Designing an antibody against a PemK-like protein

An asparagine in a loop of the target, followed in sequence by a phenylalanine and a proline, marks the site addressed here. The target is a PemK-like protein from the Terrabacteria group, possibly just one domain of it, and the binder is an antibody Fv. All structures and binding effects below come from computation, not measurement.

Target sequence: MVSQGDIFYVNFNPSRGHEQMNRRPAIALSNDLVCQTSNMTIVAPISSTERNFPMYHRLNSSQTIHGKVLLDQTIALDLRARHVTDEAIVDHVSREELEEIITLYKLLFSIDDE

Starting antibody: VH: QVQLQESGPGLVKPSETLSLTCTVSGGSITTSDTNWGWIRQPPGKGLEWIGSIDNGGYTAYNPSLKSRVTISVDTSKNQFSLKMNSMTAADTAVYYCARQSEPDDSVKFTSPSDPFPYWGQGTLVTVSS VL: QSALTQPPSVSGAPGQRVAISCTGSSANIGAYLYIHWYQQLPRTAPKLLIYGKGNRPSGVPDRFSGSQSGTSASLVITGLQPEDEADYFCQSLYVLKALQVFGTGTKVTVL

A model of the two together, with the target as the first chain:
């Protein structure tokens, strides 16, 4: 279904009131091992925010979806339970950009070596 | 071309507050994907980043200075400002404002941090009794 | 460690090649943690010289080039000119503290 590097629409807060019912674009970050073992996909939202944080990766290889990947706002979602199918996939990033995104995300888990 | 100019007092007494303003011209302070930074340089020494404010009003500070620094923006005047409390002789430096962004004629690159392509002239601040 | 270490000085005769190193850690130099370089002439503000993957802004001569490998970066000046006598600083993000770090600085002397 949704694979690592795919960009797709998903509702992050389906149980909230109508003020946040809009579906948002997201990118799948986790590989198939996670999905096959837990039914979870680790995703990051994509936003048009004007904020310029180090953890906001500017998309550069996508064709229709533009904006920033919010790597500080990753979440694990059960996409099957949210009824996300292949039809929700609207774009993807290149292998090179996926490596950039994953490498930047890994920096969040760097350990202070004092 | 974007131009930046620092203004404020050149002399500050120990324990008092430094207040500097940077006036931006040739471009808007609300330009997207931009941080507005303060950087200082003690005479004959290197550059130290103080902090920045982005176009959404979010601030970032050097952890060693964070307790006594406030950076703010006034969009109506196209200005951003630095306040630094409890000044000491060790704070004597040239203070620069700078825009952090991709250069205007840039080749795109992917990085969590942009360069500083535009700097003000700098203003010397001396801390003396 | 957040420091970006540079040699205090390098020198060369006109027309020669000089290189300036910038050494850090994997938290400030590495894949997608690029080094930017600045030239500072006496009593002036720093000027961006090299950014990202060795890109030059408009107006910077092609005798200036930058590269990086591992946890080190290098600025190279070929065909050294008298006007290249200045201080040179590298800069990057230290991710562990979200800190913008400038290198210790290198004075280039033209003999």
């Amino acid at each position: 279904m949704v694979s690592q590097g795919d960009i797709f629409y998903v509702n992050f807060n389906p149980s909230r009131g109508h003020e946040q019912m809009n579906r948002r674009p997201a990118i799948a970050l986790s590989n198939d091992l996670v999905c096959q073992t837990s039914n979870m996909t680790i995703v990051a939202p994509i936003s048009s925010t004007e904020r310029n944080f180090p953890m906001y990766h500017r998309l550069n290889s996508s064709q229709t979806i533009h904006g920033k990947v919010l790597l500080d706002q990753t979440i694990a979602l059960d996409l099957r339970a949210r009824h996300v199918t292949d039809e929700a996939i609207v774009d993807h990033v290149s292998r090179e950009e996926l490596e950039e995104i994953i490498t930047l995300y890994k920096l969040l888990f760097s350990i202070d070596d004092e | 071309q974007v131009q930046l100019q620092e203004s404020g007092p050149g002399l500050v007494k120990p324990s008092e507050t430094l207040s500097l303003t940077c006036t931006v011209s040739g471009g808007s302070i609300t330009t997207s994907d931009t941080n507005w930074g303060w950087i200082r340089q003690p005479p004959g020494k290197g550059l130290e980043w103080i902090g920045s404010i982005d176009n959404g009003g979010y601030t970032a500070y050097n952890p060693s200075l964070k307790s006594r620094v406030t950076i703010s923006v006034d969009t109506s005047k196209n200005q951003f400002s630095l306040k630094m409390n409890s000044m000491t002789a060790a704070d004597t430096a040239v203070y620069y404002c700078a825009r952090q962004s991709e250069p205007d004629d840039s080749v795109k690159f992917t990085s969590p941090s942009d360069p500083f392509p535009y700097w003000g002239q700098g203003t010397l601040v001396t801390v003396s009794s | 460690q957040s420091a970006l270490t540079q040699p205090p000085s390098v020198s060369g005769a006109p027309g020669q090649r000089v290189a300036i190193s910038c050494t850090g850690s994997s938290a400030n130099i590495g894949a997608y943690l690029y080094i930017h370089w600045y030239q500072q002439l006496p009593r002036t503000a720093p000027k961006l010289l090299i950014y990202g993957k060795g890109n030059r802004p408009s107006g910077v001569p092609d005798r200036f080039s930058g590269s990086q490998s591992g946890t080190s970066a290098s600025l190279v000046i070929t065909g050294l000119q008298p006007e290249d006598e200045a201080d040179y600083f590298c800069q990057s993000l230290y991710v562990l503290k979200a800190l913008q770090v400038f290198g210790t600085g290198t004075k280039v002397t033209v003999l």

Numbering runs sequentially along each chain. Antibody residues are marked heavy or light, and all others belong to the target. At the start, heavy CDR-H2 meets the target loop from E50 to F53, CDR-H3 reaches P54, H57, R58, N60 and the helix carrying E100 and L104, and the light chain covers that helix and the tail beyond it. Each mutant is built from, and compared with, the best design so far, the incumbent.

1. Does L to T at light position 96 make the antibody bind more tightly than the incumbent? Prediction: no, binding is essentially unchanged. In CDR-L3, threonine rests against target S110 and D112 just as leucine does, and heavy D33 gains a backbone hydrogen bond to N52. This polar patch seems to accept either side chain, and leucine stays.

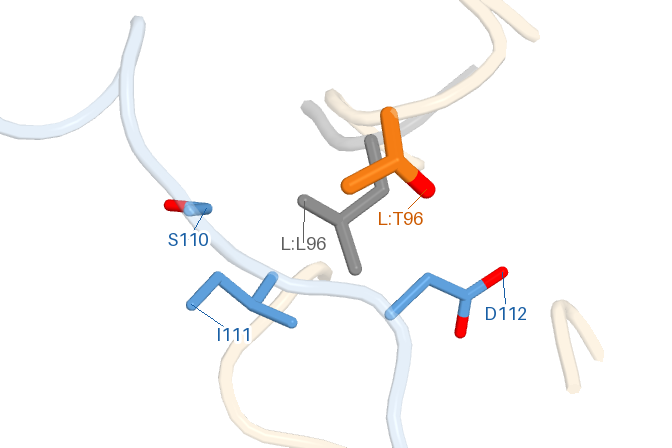
L to T at light 96 near target S110, I111 and D112, with the old side chain gray, the new one orange and the target's residues blue. Only one of the repeated predictions is pictured each time, with dashes for its possible hydrogen bonds; the text counts only contacts that most of the models share.

2. Should Y to N at light position 94 go into an affinity-maturation round? Prediction: yes, it seems to boost binding. Neither side chain at this CDR-L3 position holds a steady contact with the target, but the pose shifts. Heavy N35 gains a hydrogen bond to N52, heavy D54 settles against N52, and heavy D33 meets R58, while heavy T110 no longer leans on E100 and light L96 leaves S110. The benefit is presumably indirect, with removal of the ring letting the antibody sit differently. This mutant becomes the incumbent.

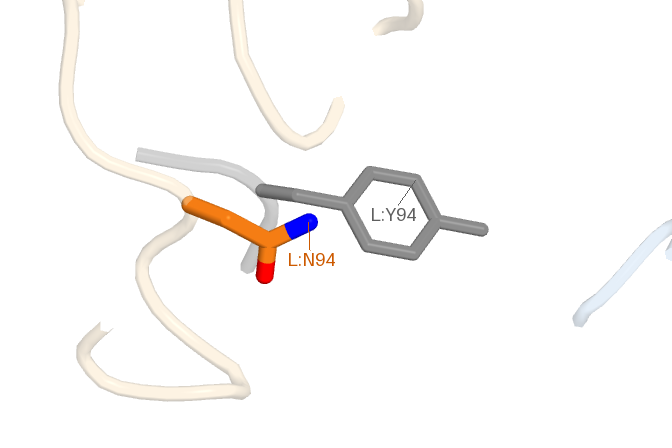
Y to N at light 94, with no target residue close enough to be drawn.

3. Does D to T at heavy position 54 disrupt association with the target? Prediction: yes, severely. The CDR-H2 aspartate lies against N52 and hydrogen-bonds to its backbone, whereas threonine only grazes E50 and N52. Heavy T34 also loses its backbone bond to N52, and heavy N55 its bonds to E50 and N52. A branched hydroxyl side chain apparently cannot replace the carboxylate in this network, so aspartate stays.

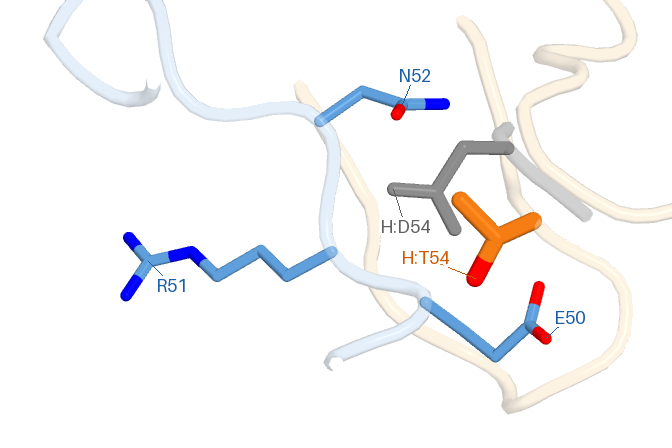
D to T at heavy 54, with target E50, R51 and N52.

4. Is Y to F at light position 32 enhancing, neutral or detrimental for affinity? Prediction: neutral. The CDR-L1 tyrosine touches E100 and T103 on the target helix, while phenylalanine, lacking the hydroxyl, finds no lasting contact. Heavy T110 loses its hold on N60 and E100, and heavy E102 gains a salt bridge to R58. Either these changes offset one another or the tyrosine contributes little. The incumbent stands.

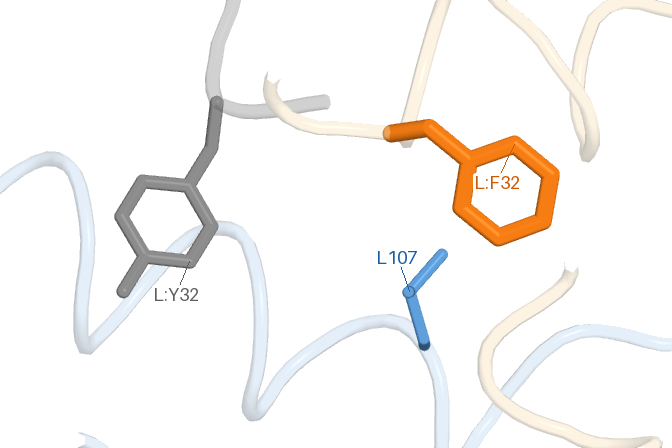
Y to F at light 32 near target L107, with the old binder laid onto the new pose.

5. Suppose L to Y were present at light position 93: would the antibody be a poorer binder? Prediction: yes, a much poorer one. The CDR-L3 leucine makes a nonpolar contact with target P54. With tyrosine the complex cannot be modelled reliably, so its contacts are unknown. The larger ring may simply not fit beside the proline, and leucine is kept.

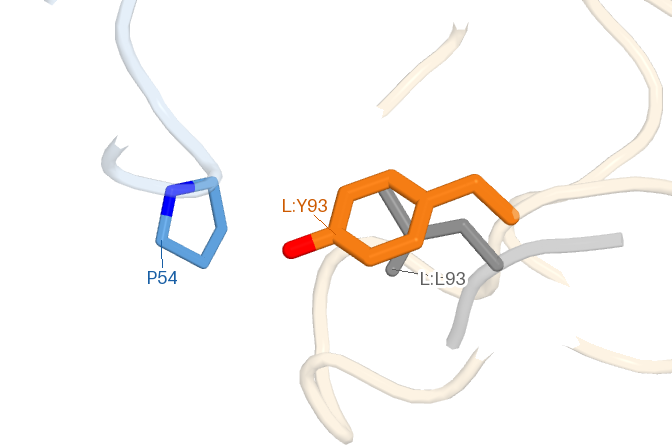
L to Y at light 93, with target P54.

6. Does P to S at heavy position 112 give tighter binding than the incumbent? Prediction: no, binding is about the same. The CDR-H3 proline sits against P54 and L104. Serine keeps P54, gives up L104 and hydrogen-bonds to the backbone of N52. Heavy S111 also meets N52, and heavy E102 and F109 bond to R58, but heavy T110 lets go of N60 and E100. This looks like an even trade, and proline remains.

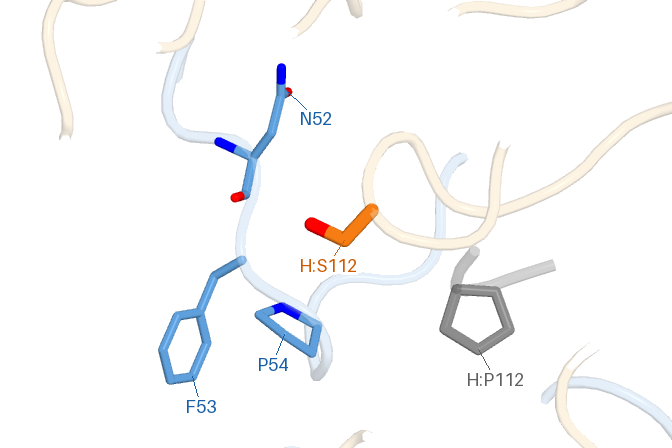
P to S at heavy 112 with target N52, F53 and P54, the old binder laid onto the new pose.

7. Does N to Y at heavy position 55 belong in affinity maturation? Prediction: no, it seems to undermine binding badly. The CDR-H2 asparagine hydrogen-bonds to both E50 and N52, but tyrosine engages only E50. Heavy T34 and N35 lose their bonds to N52 as well, and heavy D33 comes away from R58. A short amide probably suits this spacing better than a longer side chain, so asparagine stays.

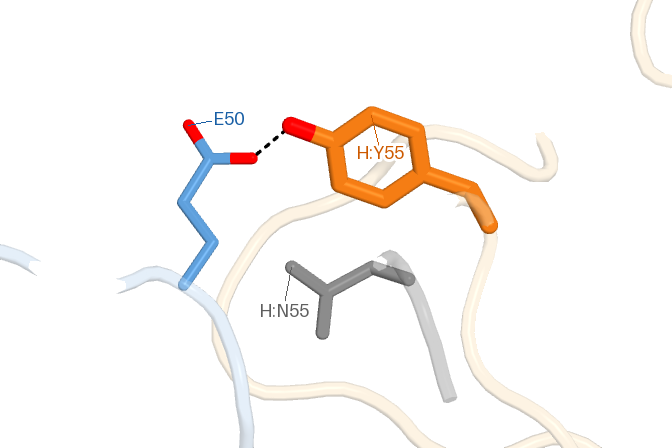
N to Y at heavy 55 with target E50, the old binder laid onto the new pose.

8. Do S to A at heavy position 111 and N to K at light position 28 together disrupt association? Prediction: no, they promote it. In CDR-H3, serine only brushes R58, whereas alanine rests on N52. In CDR-L1, asparagine has no steady partner and lysine just reaches target D113. The pose shifts, bringing heavy P112 against N52 and F53 and giving heavy D33 a salt bridge to R58. Heavy D114 loses its own bridge to R58, and heavy T110 its contacts with N60 and E100. Closer packing around N52 may explain the gain, though neither substitution can be credited alone. Both enter the incumbent.

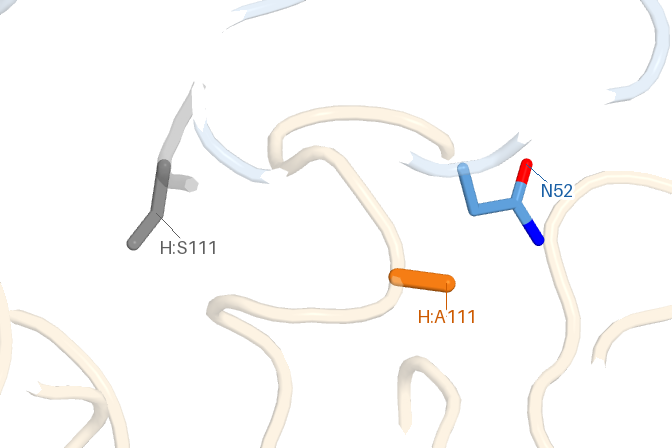
S to A at heavy 111 with target N52, the old binder laid onto the new pose.

9. How does I to Q at light position 29 rate for affinity: enhancing, neutral or detrimental? Prediction: detrimental. The CDR-L1 isoleucine skims S110, and glutamine skims L107 instead. Such faint contacts do not explain the loss, although a nonpolar side chain here may support the loop's own shape. Isoleucine is retained.

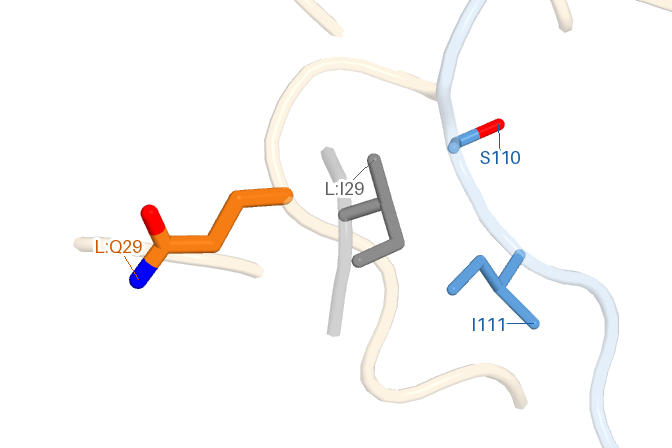
I to Q at light 29, with target S110 and I111.

10. With G to S at light position 30 and L to Q at light position 96, would the antibody be a poorer binder? Prediction: yes, far poorer. Glycine and serine in CDR-L1 both make only glancing contact with L107. Light L96, which by now lies against L108, gives way to a glutamine that hydrogen-bonds to S110, and light A98 loses P54. Trading nonpolar packing for a polar bond may be costly, but threonine was tolerated at light 96 in the earlier pose, and losing the glycine could matter too. Neither substitution is kept.

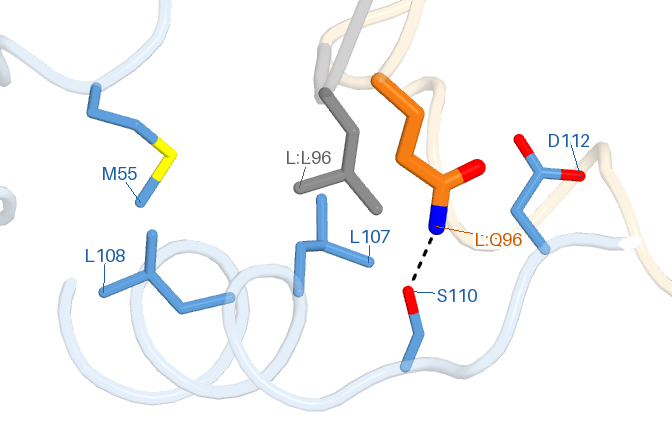
L to Q at light 96, with target M55, L107, L108, S110 and D112.

11. Does the mutant with D to A at heavy position 114 bind more tightly than the incumbent? Prediction: yes, it does. This CDR-H3 aspartate has already lost its salt bridge to R58, and alanine has no steady target contact either. Nearby, heavy T110 exchanges its contact with H57 for hydrogen bonds to the backbone of Y56 and R58. Removing a charge with no partner on the target may let the loop settle along this strand. The mutant becomes the incumbent.

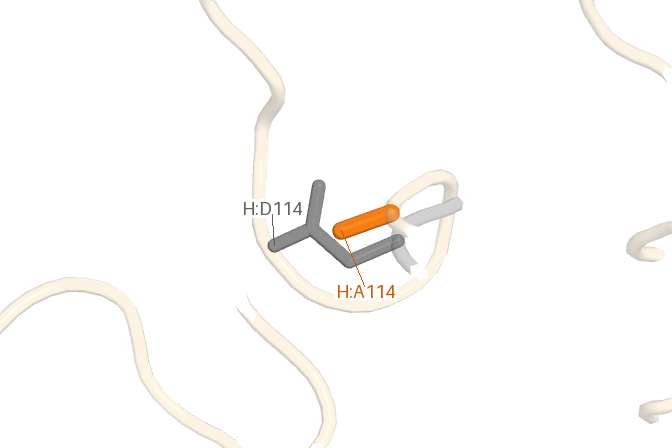
D to A at heavy 114, with no target residue near enough to be drawn.

12. Should P to G at heavy position 112 go into affinity maturation? Prediction: no, it seems to weaken binding. Proline now fits against N52, F53 and P54, while glycine scarcely reaches N52. A new contact between light L96 and L107 does not make up for it. Since serine was tolerated in an earlier pose, the likely problem is having no side chain to meet the target loop, perhaps along with added flexibility. Proline stays.

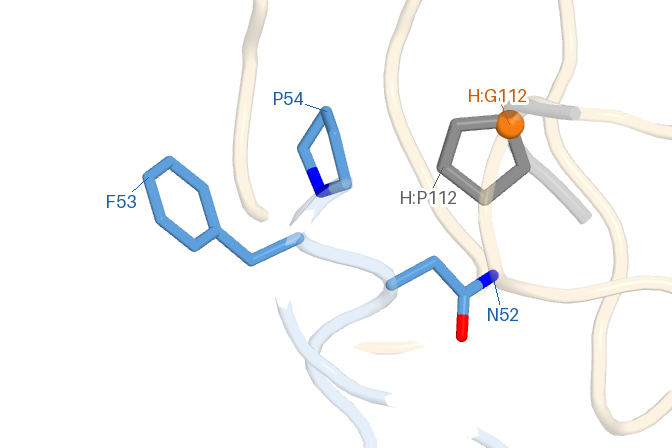
P to G at heavy 112, with target N52, F53 and P54.

13. Do N to Q at heavy position 55 and Q to E at light position 100 disrupt association? Prediction: yes, association is weakened. Heavy Q55 still hydrogen-bonds to N52 and reaches E50 through its backbone, but heavy K108 loses contact with N60. Neither residue at light 100, in CDR-L3, steadily touches the target. A longer amide may fit less well, in keeping with the tyrosine result, but the added charge could also be responsible. The incumbent stands.

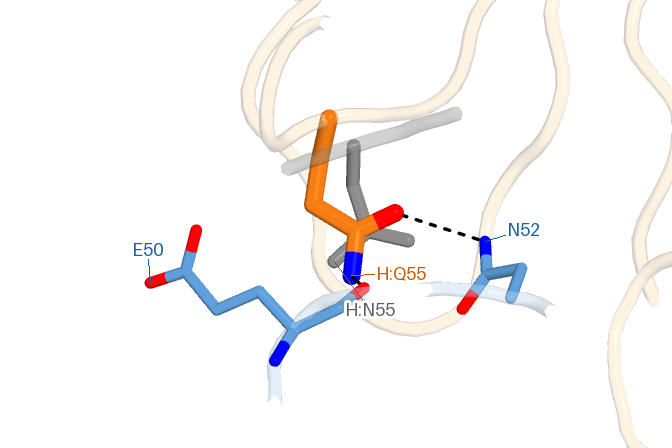
N to Q at heavy 55, with target E50 and N52.

14. Are P to D at heavy position 112 and A to M at light position 98 together enhancing, neutral or detrimental? Prediction: detrimental. Aspartate keeps proline's contacts with N52, F53 and P54 and adds a hydrogen bond to the F53 backbone. Methionine in CDR-L3 reaches F53 as well as the P54 that alanine touches. The added contacts do not account for the loss; a charge beside nonpolar rings, or crowding by methionine, might. Neither substitution is adopted.

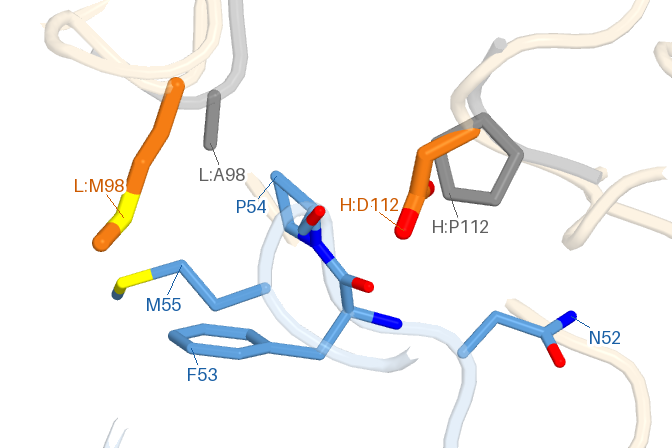
P to D at heavy 112 and A to M at light 98, with target N52, F53, P54 and M55.

The best design is mutant 11, which carries Y to N at light 94, N to K at light 28, S to A at heavy 111 and D to A at heavy 114. Its interface is modelled with confidence, and it is predicted to bind far better than the starting antibody.

Final antibody: VH: QVQLQESGPGLVKPSETLSLTCTVSGGSITTSDTNWGWIRQPPGKGLEWIGSIDNGGYTAYNPSLKSRVTISVDTSKNQFSLKMNSMTAADTAVYYCARQSEPDDSVKFTAPSAPFPYWGQGTLVTVSS VL: QSALTQPPSVSGAPGQRVAISCTGSSAKIGAYLYIHWYQQLPRTAPKLLIYGKGNRPSGVPDRFSGSQSGTSASLVITGLQPEDEADYFCQSLNVLKALQVFGTGTKVTVL

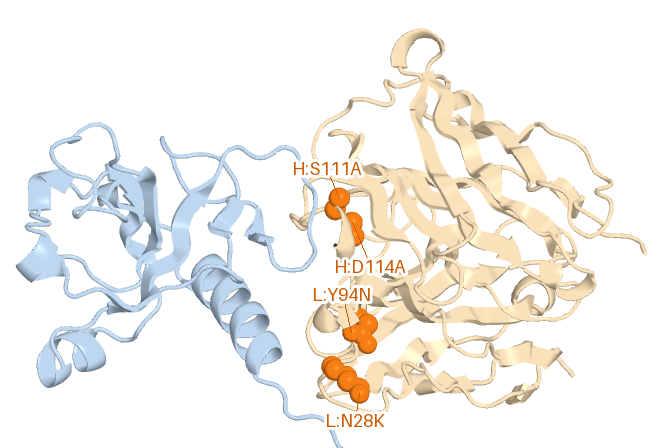
The whole final complex, with the target pale blue, the binder pale orange and the side chains that differ from the start as orange spheres.

The predictions favor a binder centered on target N52. Short polar side chains at heavy N35, D54 and N55, with the backbone of heavy T34, supply its hydrogen bonds, while heavy A111 and P112 fit closely against it. Target R58 pairs with the carboxylate of heavy D33, and heavy T110 bonds to the backbone of Y56 and R58. Target P54 and the helix face of L104, L107 and L108 are met by modest nonpolar side chains: light L33, L93, V95, L96 and A98.

The predictions also favor asparagine over tyrosine at light 94 and alanine over aspartate at heavy 114, although neither position steadily touches the target in the final pose. They argue against tyrosine at heavy 55 or light 93, threonine at heavy 54, glycine at heavy 112 and glutamine at light 29. Glutamine at heavy 55 or light 96 and aspartate at heavy 112 are suspect too, though each appears only alongside another substitution.